# Mutating a minibinder against a Myxococcia peptidoglycan-associated protein

Target, the peptidoglycan-associated protein from Myxococcia: MSGSIQPRTLIALPLLAALIFSTGCPKKTADLELEAARAAMDEARKKKANDCAQETYQAAEAAIAEAKRLAEAGEIEDAKKKAGEAKALAEQAAAASRPGCDEKKTADDEGPKEKVTDATAANMNMKLGDAVGTIYFDYNDATIREDSKAVLSRVAEVMSKDQGLKVEVEGHCDVRGSTEYNLHLGERRARSVMKYLVAQGVEPKQVEIISYGEERPVDMGMSEEAHQRNRRAELKPQ

Starting minibinder: MTADEMIMRVLVLMVRHGLSPEAGARELIRLFREENGDDAEDELDAALREAAQDVADHLGPDAAEAFMRAYREELSR

Structure prediction before any mutation:
């Protein structure tokens, strides 16, 4: 005996058909898919996924919001697809969560954290070399140059594989301009590097920034070559 | 949560999870208003313009234009 008695799922359709009827021809809706995504989000939240798998949970939230907008715009097939993506992300976030995963470890965490950081710093220095840990900028500019993106992507690849690895990004300027202006420009340079690393998979807590403005030159000369060497961000393993 | 943290979160969603530029702009607006209410619209505008530069750097100028267009559309609602 097959036990499939098909329930009427048309309750949602009649309600949405009333709305669609007032604006045009009745058509299918994304209500079932949106409800399934919301249910998966509720289950993920019960497992503390909003803390334990934040990035994946946040991606699911954004996908549900977009699916809802698509449904309201009448893009029903795209809304269903986006809601399915949201559901999958919510289930992934729930699977990555465990009871108590959001609690601070009660065991002392000073020892393992410190040792991992030291080993990771040495590994990054060996792979990157000292000359590769410096990012250069054009005059009065904090935009990541194209020739710096390969270096930063490699740094991000190393750091994303080991969350114990931390860096401080030091922003530097050449001597031209006021000290106050150069402190802000140095901060913008360091922040541009941090944003690039984070977008490539580095956790924000792995990166700290500081600006020295013009106060820590590597070349005291006044030539353009000296200025170029000073317009930089340095990545210092911590 | 600071504006820089919101920008970075949305940028990660766009770059690593394929969130569209349009959805990214709406998500930044949602996060910012949840944190600051509706009283900080000048700060919201500054955050969205800064984020658009980051979008251009990672996803190209067309994505940044789509991001800013969605922002302007949302403000006119």
């Amino acid at each position: 005996m097959s036990g499939s008695i098909q329930p009427r799922t048309l309750i949602a359709l009649p309600l949405l058909a009333a709305l669609i009827f007032s604006t045009g021809c009745p058509k299918k809706t994304a209500d079932l898919e949106l409800e399934a995504a919301r249910a998966a989000m509720d289950e993920a939240r019960k497992k503390k996924a909003n803390d334990c798998a934040q990035e994946t949970y946040q991606a699911a939230e954004a996908a549900i919001a977009e699916a809802k907008r698509l449904a309201e715009a009448g893009e029903i097939e795209d809304a269903k697809k986006k809601a399915g993506e949201a559901k999958a992300l919510a289930e992934q976030a729930a699977a990555a969560s465990r009871p108590g995963c959001d609690e601070k470890k009660t065991a002392d965490d000073e020892g393992p954290k410190e040792k991992v950081t030291d080993a990771t710093a040495a590994n990054m220095n060996m792979k990157l070399g000292d000359a590769v840990g410096t990012i250069y900028f054009d005059y009065n500019d904090a935009t990541i140059r194209e020739d710096s993106k390969a270096v930063l992507s490699r740094v991000a690849e190393v750091m994303s594989k080991d969350q114990g690895l931390k860096v401080e990004v030091e922003g530097h300027c050449d001597v031209r301009g006021s000290t106050e202006y150069n402190l802000h420009l140095g901060e913008r340079r360091a922040r541009s590097v941090m944003k690039y690393l984070v977008a490539q998979g580095v956790e924000p807590k792995q990166v700290e920034i500081i600006s020295y403005g013009e106060e820590r030159p590597v070349d005291m000369g006044m030539s353009e070559e000296a200025h170029q060497r000073n317009r930089r961000a340095e990545l210092k393993p911590q | 949560m600071t504006a820089d943290e919101m920008i970075m979160r949305v940028l990660v969603l766009m770059v690593r999870h394929g969130l569209s530029p349009e959805a990214g702009a709406r998500e930044l607006i949602r996060l910012f208003r949840e944190e600051n209410g509706d009283d900080a619209e000048d700060e919201l505008d500054a955050a969205l313009r800064e984020a658009a530069q980051d979008v251009a750097d990672h996803l190209g100028p067309d994505a940044a234009e789509a991001f800013m267009r969605a922002y302007r559309e949302e403000l006119s609602r």

All structures and binding outcomes here are computed predictions, not assay measurements.

## Val12Ala

Q: What does shortening Val12, in the binder's first helix, do?

A: Val12Ala is predicted to diminish binding. Valine packs against the target's Glu55 and Val198, while the alanine mutant cannot be placed reliably. This pose may need valine's extra bulk. The starting design remains the reference.

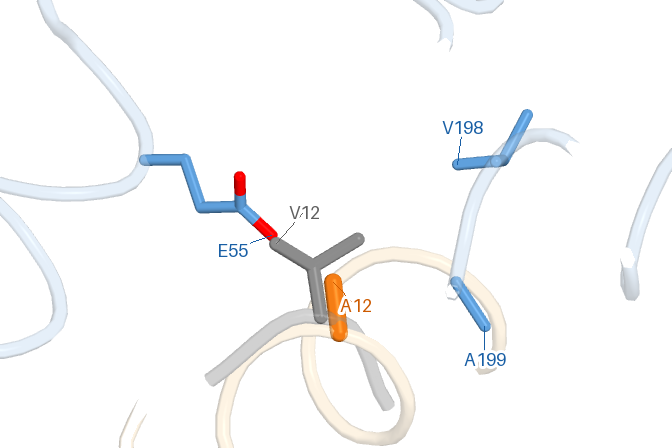
Val12Ala beside the target's Glu55, Val198 and Ala199, with the old side chain gray, the new one orange and target residues blue. These views use one predicted model apiece and draw its polar contacts as dashes; the text goes by what most predictions agree on, which may be fewer bonds.

## Ala23Glu + His58Leu

Q: How does the binder fare with Ala23Glu in its second helix and His58Leu in its third?

A: Together they are predicted to boost binding, and this mutant becomes the reference. Ala23 rests on the target's Glu66, whereas Glu23 finds no lasting partner. His58 packs against the target's Tyr196 and Ala199; Leu58 lies against Lys195 and Tyr196, whose carbon chain and ring plausibly suit a nonpolar neighbor.

The pose shifts. The binder's Asp4 leaves the target's Arg191, Met8 trades the target's Met194 for Ala199, Arg16 reaches the target's Gln200, and Asp57 forms a backbone-to-backbone hydrogen bond with the target's Ile144. Neither mutation can be credited alone.

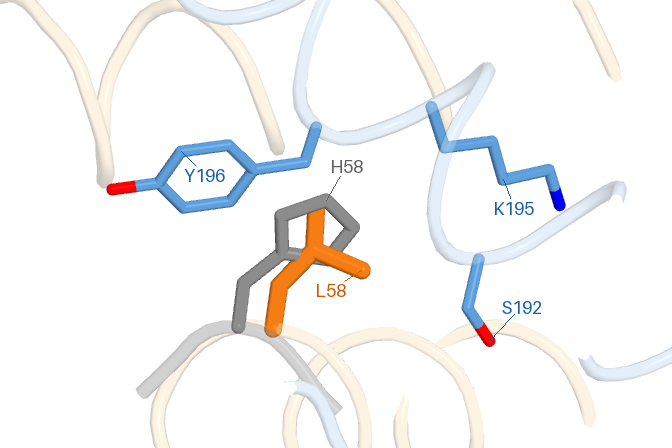
His58Leu near the target's Ser192, Lys195 and Tyr196, with the old binder overlaid on the new pose.

## Arg16Glu + Asp57Asn

Q: What follows from reversing the charge at binder position 16 and neutralizing position 57?

A: Predicted binding diminishes, so both mutations are dropped. Arg16 packs against the target's Glu55 and Gln200 and hydrogen-bonds to the Gln200 backbone; Glu16 only grazes Ala199. Asp57 makes a salt bridge with the target's Arg188 and a hydrogen bond to Ser192. Asn57 loses both, contacting Ile144 and Lys149 in a shifted pose. Either change could be responsible.

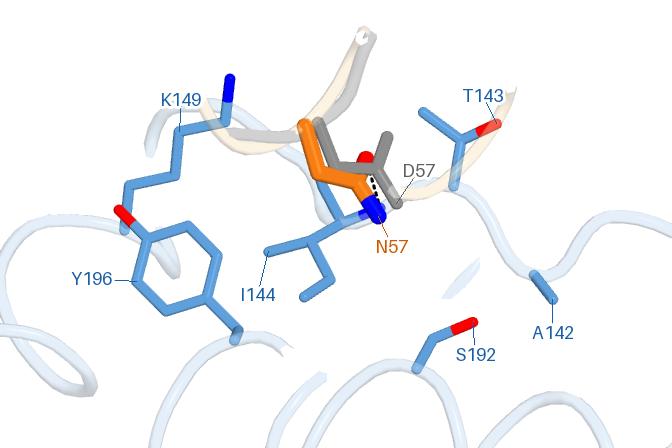
Asp57Asn near the target's Ile144, Lys149 and Ser192, with the old binder overlaid on the new pose.

## Asp54Gln

Q: What happens when an amide replaces Asp54 in the binder's third helix?

A: Asp54Gln is predicted to diminish binding and is not kept. Aspartate packs against the target's Lys195 and forms a salt bridge with it. Glutamine is longer and uncharged, and the mutant has no dependable pose. Losing the charge pair is a likely contributor.

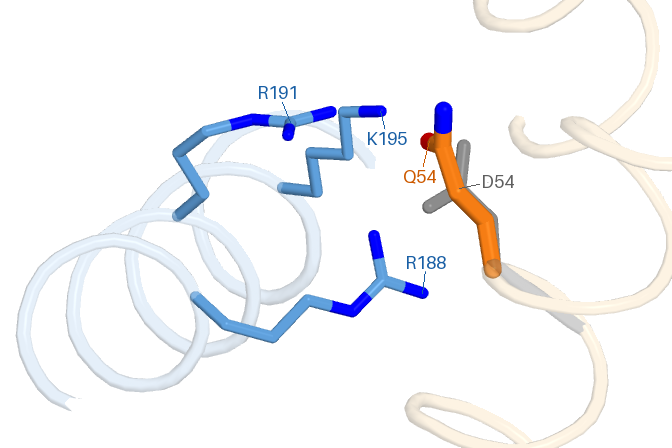
Asp54Gln near the target's Arg188, Arg191 and Lys195, with the mutant overlaid on the earlier pose.

## Met8Ala + Asp54Asn

Q: What is the effect of trimming the binder's Met8 while converting Asp54 to asparagine?

A: The pair is predicted to diminish binding sharply, and the reference stands. Met8 covers the target's Lys195, Val198 and Ala199, a span too wide for alanine. Asn54 keeps aspartate's shape without its charge. No convincing pose emerges, perhaps because both mutations weaken the hold on the target's Lys195, though their shares cannot be separated.

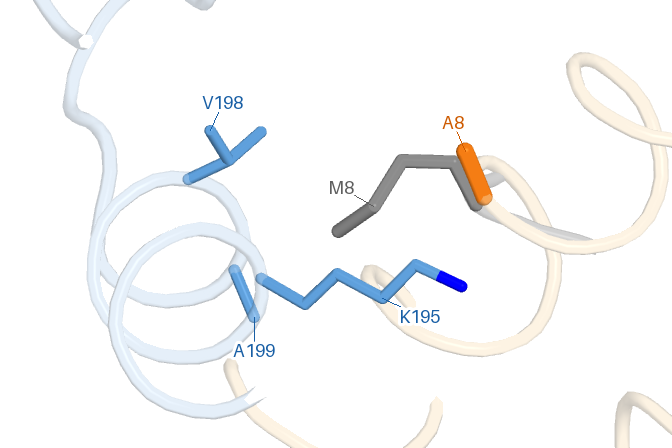
Met8Ala near the target's Lys195, Val198 and Ala199, with the mutant overlaid on the earlier pose.

## Ala56Arg

Q: What does a long, positive side chain do at position 56 of the binder's third helix?

A: Ala56Arg is predicted to boost binding. Alanine just brushes the target's Thr143. Arginine hydrogen-bonds to that residue and forms a salt bridge with Asp141 in the same target loop. Its reach and charge appear to engage a surface that alanine leaves unused. This mutant is the new reference.

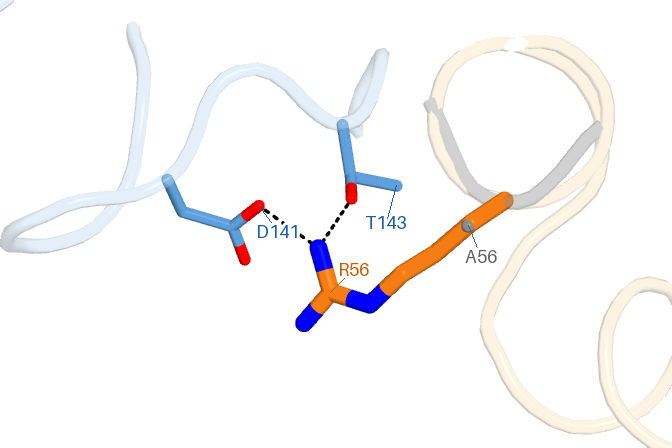
Ala56Arg near the target's Asp141 and Thr143, with the old binder overlaid on the new pose.

## Asp57Asn

Q: With Arg56 in place, how does the binder respond to Asp57Asn alone?

A: The prediction is diminished binding, so aspartate stays. Asn57 removes a like-charge encounter with the target's Asp141 and hydrogen-bonds to Ile144 and Lys149, but gives up the Arg188 salt bridge and the Ser192 hydrogen bond. As the pose shifts, the binder's Asp4 gains salt bridges with the target's Arg191 and Lys195, while its Met8 and Val15 lose packing. The pairing with the target's Arg188 seems worth more than these gains.

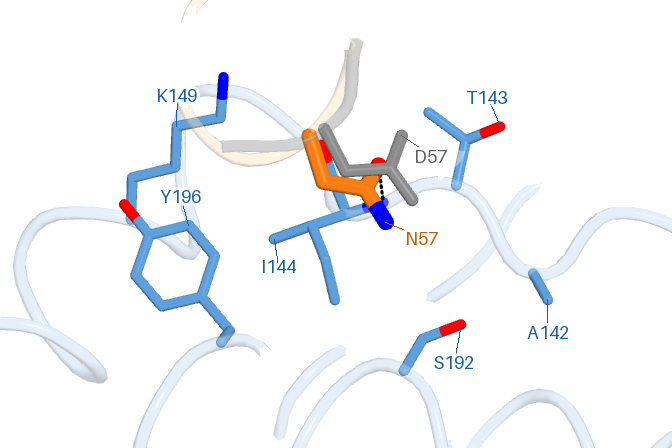
Asp57Asn near the target's Ala142, Ile144 and Ser192, with the old binder overlaid on the new pose.

## Leu11Phe

Q: What comes of placing an aromatic ring at position 11 of the binder's first helix?

A: Leu11Phe is predicted to diminish binding greatly and is discarded. Leucine makes only glancing contact with the target's Ala199, and the phenylalanine mutant has no reliable pose. So light a contact does not explain the loss; the rigid ring may crowd the interface or the binder's own helices.

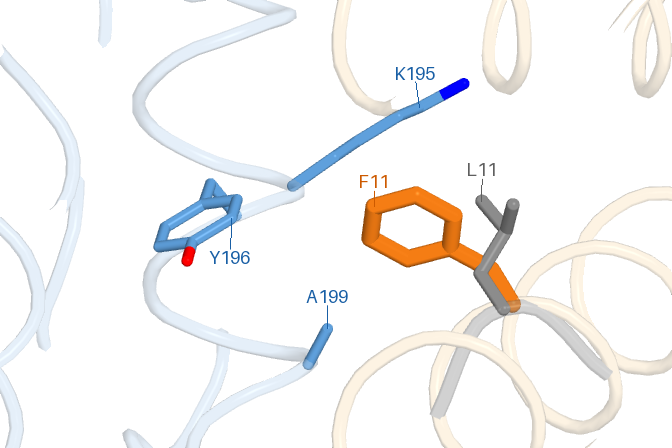
Leu11Phe near the target's Lys195, Tyr196 and Ala199, with the mutant overlaid on the earlier pose.

## Arg16His + Glu73Leu

Q: How does Arg16His fare alongside Glu73Leu in the binder's fourth helix?

A: Predicted binding is much diminished, and neither mutation is retained. In this reference, Arg16 forms a salt bridge with the target's Glu55 and both packs against and hydrogen-bonds to Gln200. Histidine, shorter and mostly neutral, manages only a hydrogen bond to Gln200. Binder position 73 has no consistent target contact either way. The lost salt bridge is the visible suspect, but Leu73 could act indirectly.

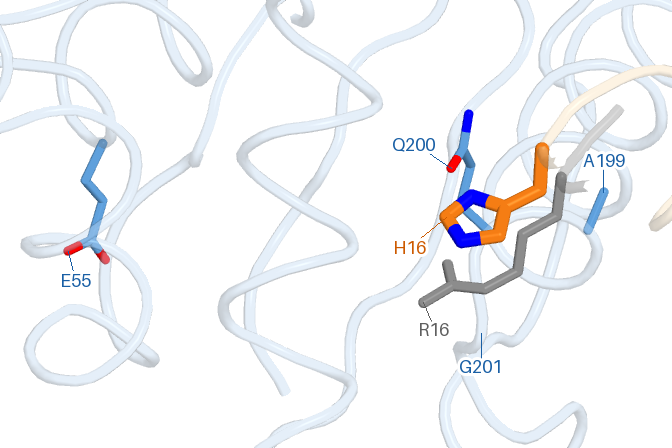
Arg16His near the target's Glu55, Ala199, Gln200 and Gly201.

## Leu13Asp

Q: What if an acid takes the place of the binder's Leu13?

A: This mutation is predicted to diminish binding, leaving the reference unchanged. Leucine packs against Gln58 and Ala62 on a target helix, while aspartate holds no stable contact. A short, charged side chain is costly to remove from water and probably cannot replace that nonpolar packing.

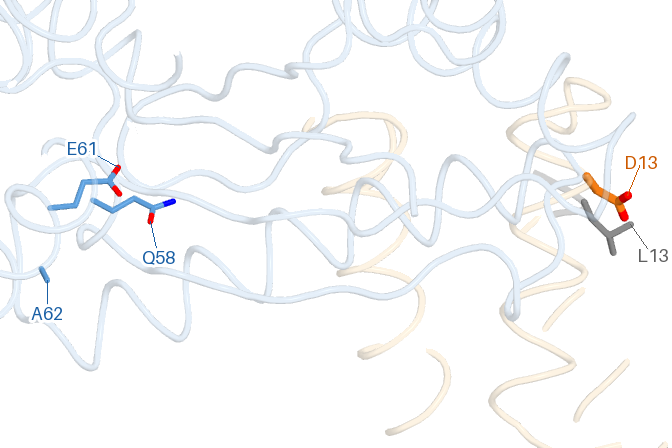
Leu13Asp near the target's Gln58, Glu61 and Ala62.

## Arg56Glu

Q: What does reversing the charge at binder position 56 do?

A: Arg56Glu is predicted to diminish binding severely, so arginine remains. Arg56 pairs with the target's Asp141 and hydrogen-bonds to Thr143, whereas the mutant cannot be positioned with confidence. Glutamate would bring a negative charge toward the target's Asp141, plausibly turning attraction into repulsion.

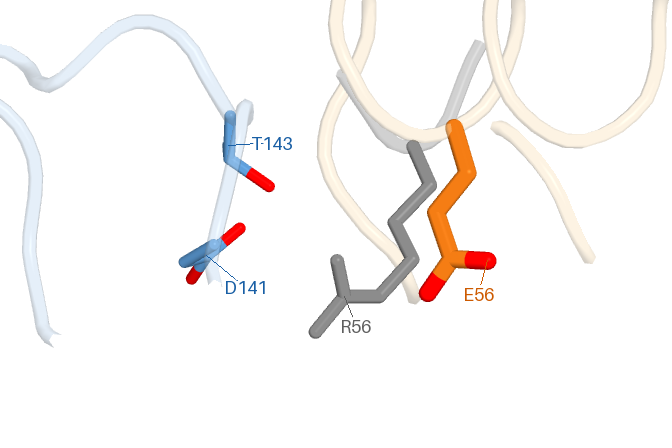
Arg56Glu near the target's Asp141 and Thr143.

## Asp54Glu

Q: How does lengthening the binder's Asp54, with its charge intact, affect binding?

A: Asp54Glu is predicted to diminish binding and is set aside. Glutamate preserves the packing and salt bridge with the target's Lys195, but the binder's Asp57 loses contact with the target's Ala142 and Ser192. The extra carbon may nudge the third helix. Taken with Asp54Gln, this suggests that length matters as well as charge.

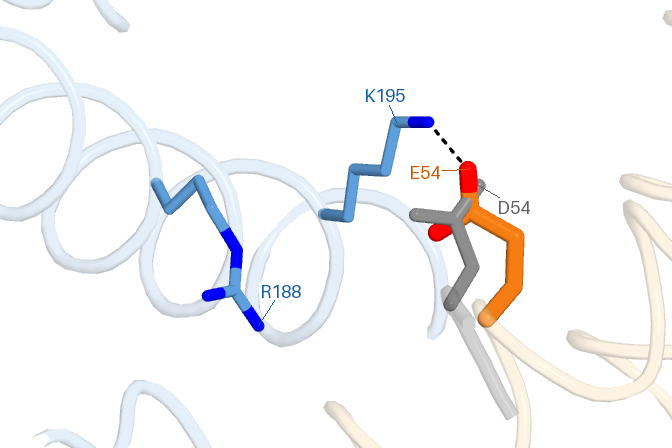
Asp54Glu near the target's Arg188 and Lys195.

## Arg56Leu

Q: What happens with a nonpolar side chain at binder position 56?

A: A large drop is the result: Arg56Leu is predicted to diminish binding steeply and is not adopted. Leucine's side chain cannot reproduce arginine's polar bonds to the target's Asp141 and Thr143, and no trustworthy pose appears. Since the earlier alanine design does hold a pose, leucine's greasy bulk may itself be unwelcome beside this polar loop.

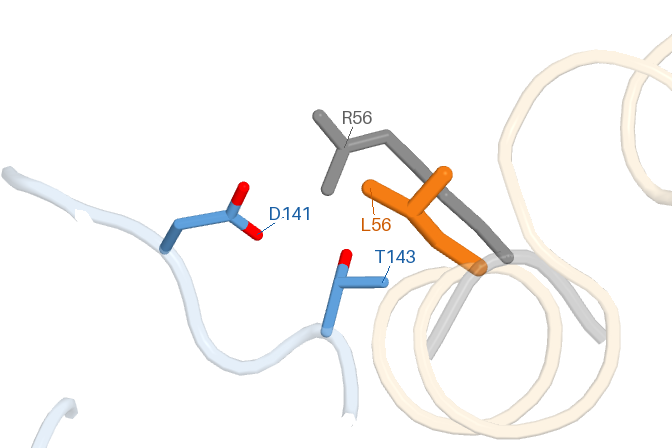
Arg56Leu near the target's Asp141 and Thr143, with the mutant overlaid on the earlier pose.

## Val12Ala

Q: What does Val12Ala do in a binder that now carries Glu23, Arg56 and Leu58?

A: Here it is predicted to boost binding, and the mutant becomes the reference. Val12 now packs against the target's Ala199, rather than Glu55 and Val198 as at the start, and alanine preserves that contact. The pose shifts: the binder's Leu13 gains packing with the target's Glu55 and Ala59, and Arg16 with the target's Ala199, although Asp57 leaves the target's Ala142.

The smaller side chain may let the first helix settle closer. The opposite result in the starting design suggests that the preferred size depends on the pose.

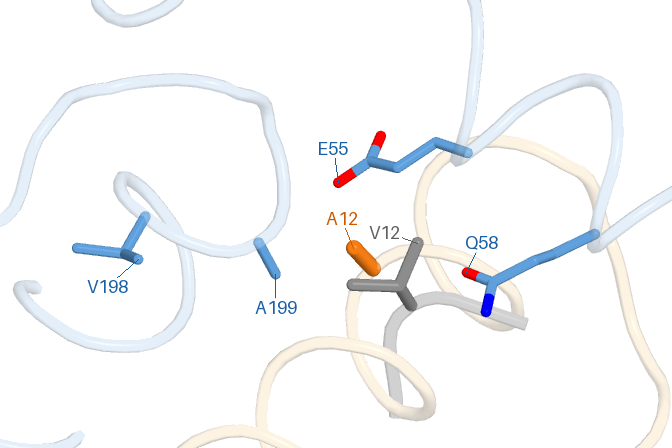
Val12Ala near the target's Glu55, Gln58, Val198 and Ala199.

## Asp57Asn

Q: How does Asp57Asn behave once the binder has Ala12?

A: Binding is again predicted to diminish, and Asp57 is kept. Asparagine forfeits the salt bridge with the target's Arg188 while contacting Ile144 and Lys149. In the shifted pose, the binder's Asp4 regains its salt bridges, but Met8 and Ala12 come off the target's Ala199 and Leu13 leaves the target's Glu55. The recurring pattern suggests that Asp57's charge helps set the whole binder's position.

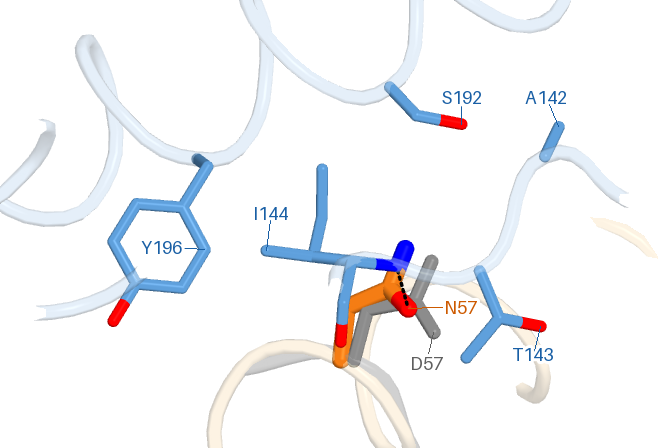
Asp57Asn near the target's Ala142, Ile144 and Ser192, with the old binder overlaid on the new pose.

## The resulting design

The best design carries Val12Ala + Ala23Glu + Ala56Arg + His58Leu. It has a confidently modelled interface and is predicted to bind far better than the starting design.

Its sequence: MTADEMIMRVLALMVRHGLSPEEGARELIRLFREENGDDAEDELDAALREAAQDVRDLLGPDAAEAFMRAYREELSR

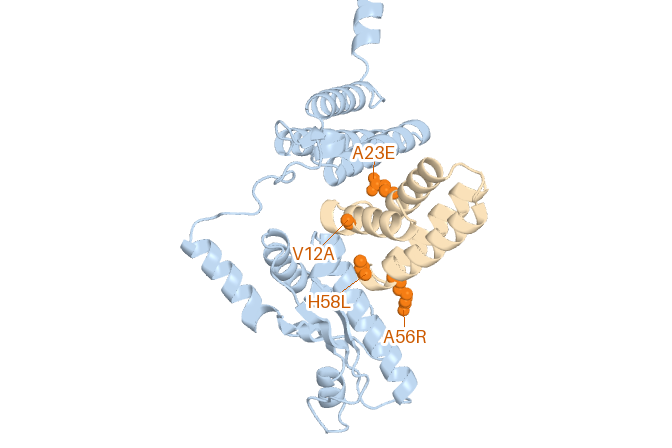
The whole final complex, with the target pale blue, the binder pale orange and the side chains that differ from the start as orange spheres.

## What this target wants from a binder

The predictions favor nonpolar packing framed by charge pairs. The binder's Met8, Ala12, Val15 and Leu58 cover the target helix from Lys195 to Gln200, while Leu13 packs against the target's Glu55, Gln58 and Ala59. Alanine is preferred at binder position 12 only in the later background.

On the binder's third helix, they favor Asp54 facing the target's Lys195, Asp57 facing its Arg188, and Arg56 beside its Asp141–Thr143 loop. The final model shows Arg56 with only a backbone hydrogen bond to the target's Thr143, so its salt bridge may depend on the pose. The binder's Arg16 pairs with the target's Glu55 and Glu23 with the target's Lys82, but these positions, like 8 and 58, are never mutated alone.

The predictions disfavor phenylalanine at binder position 11, aspartate at 13, glutamine or glutamate at 54, glutamate or leucine at 56, and asparagine at 57.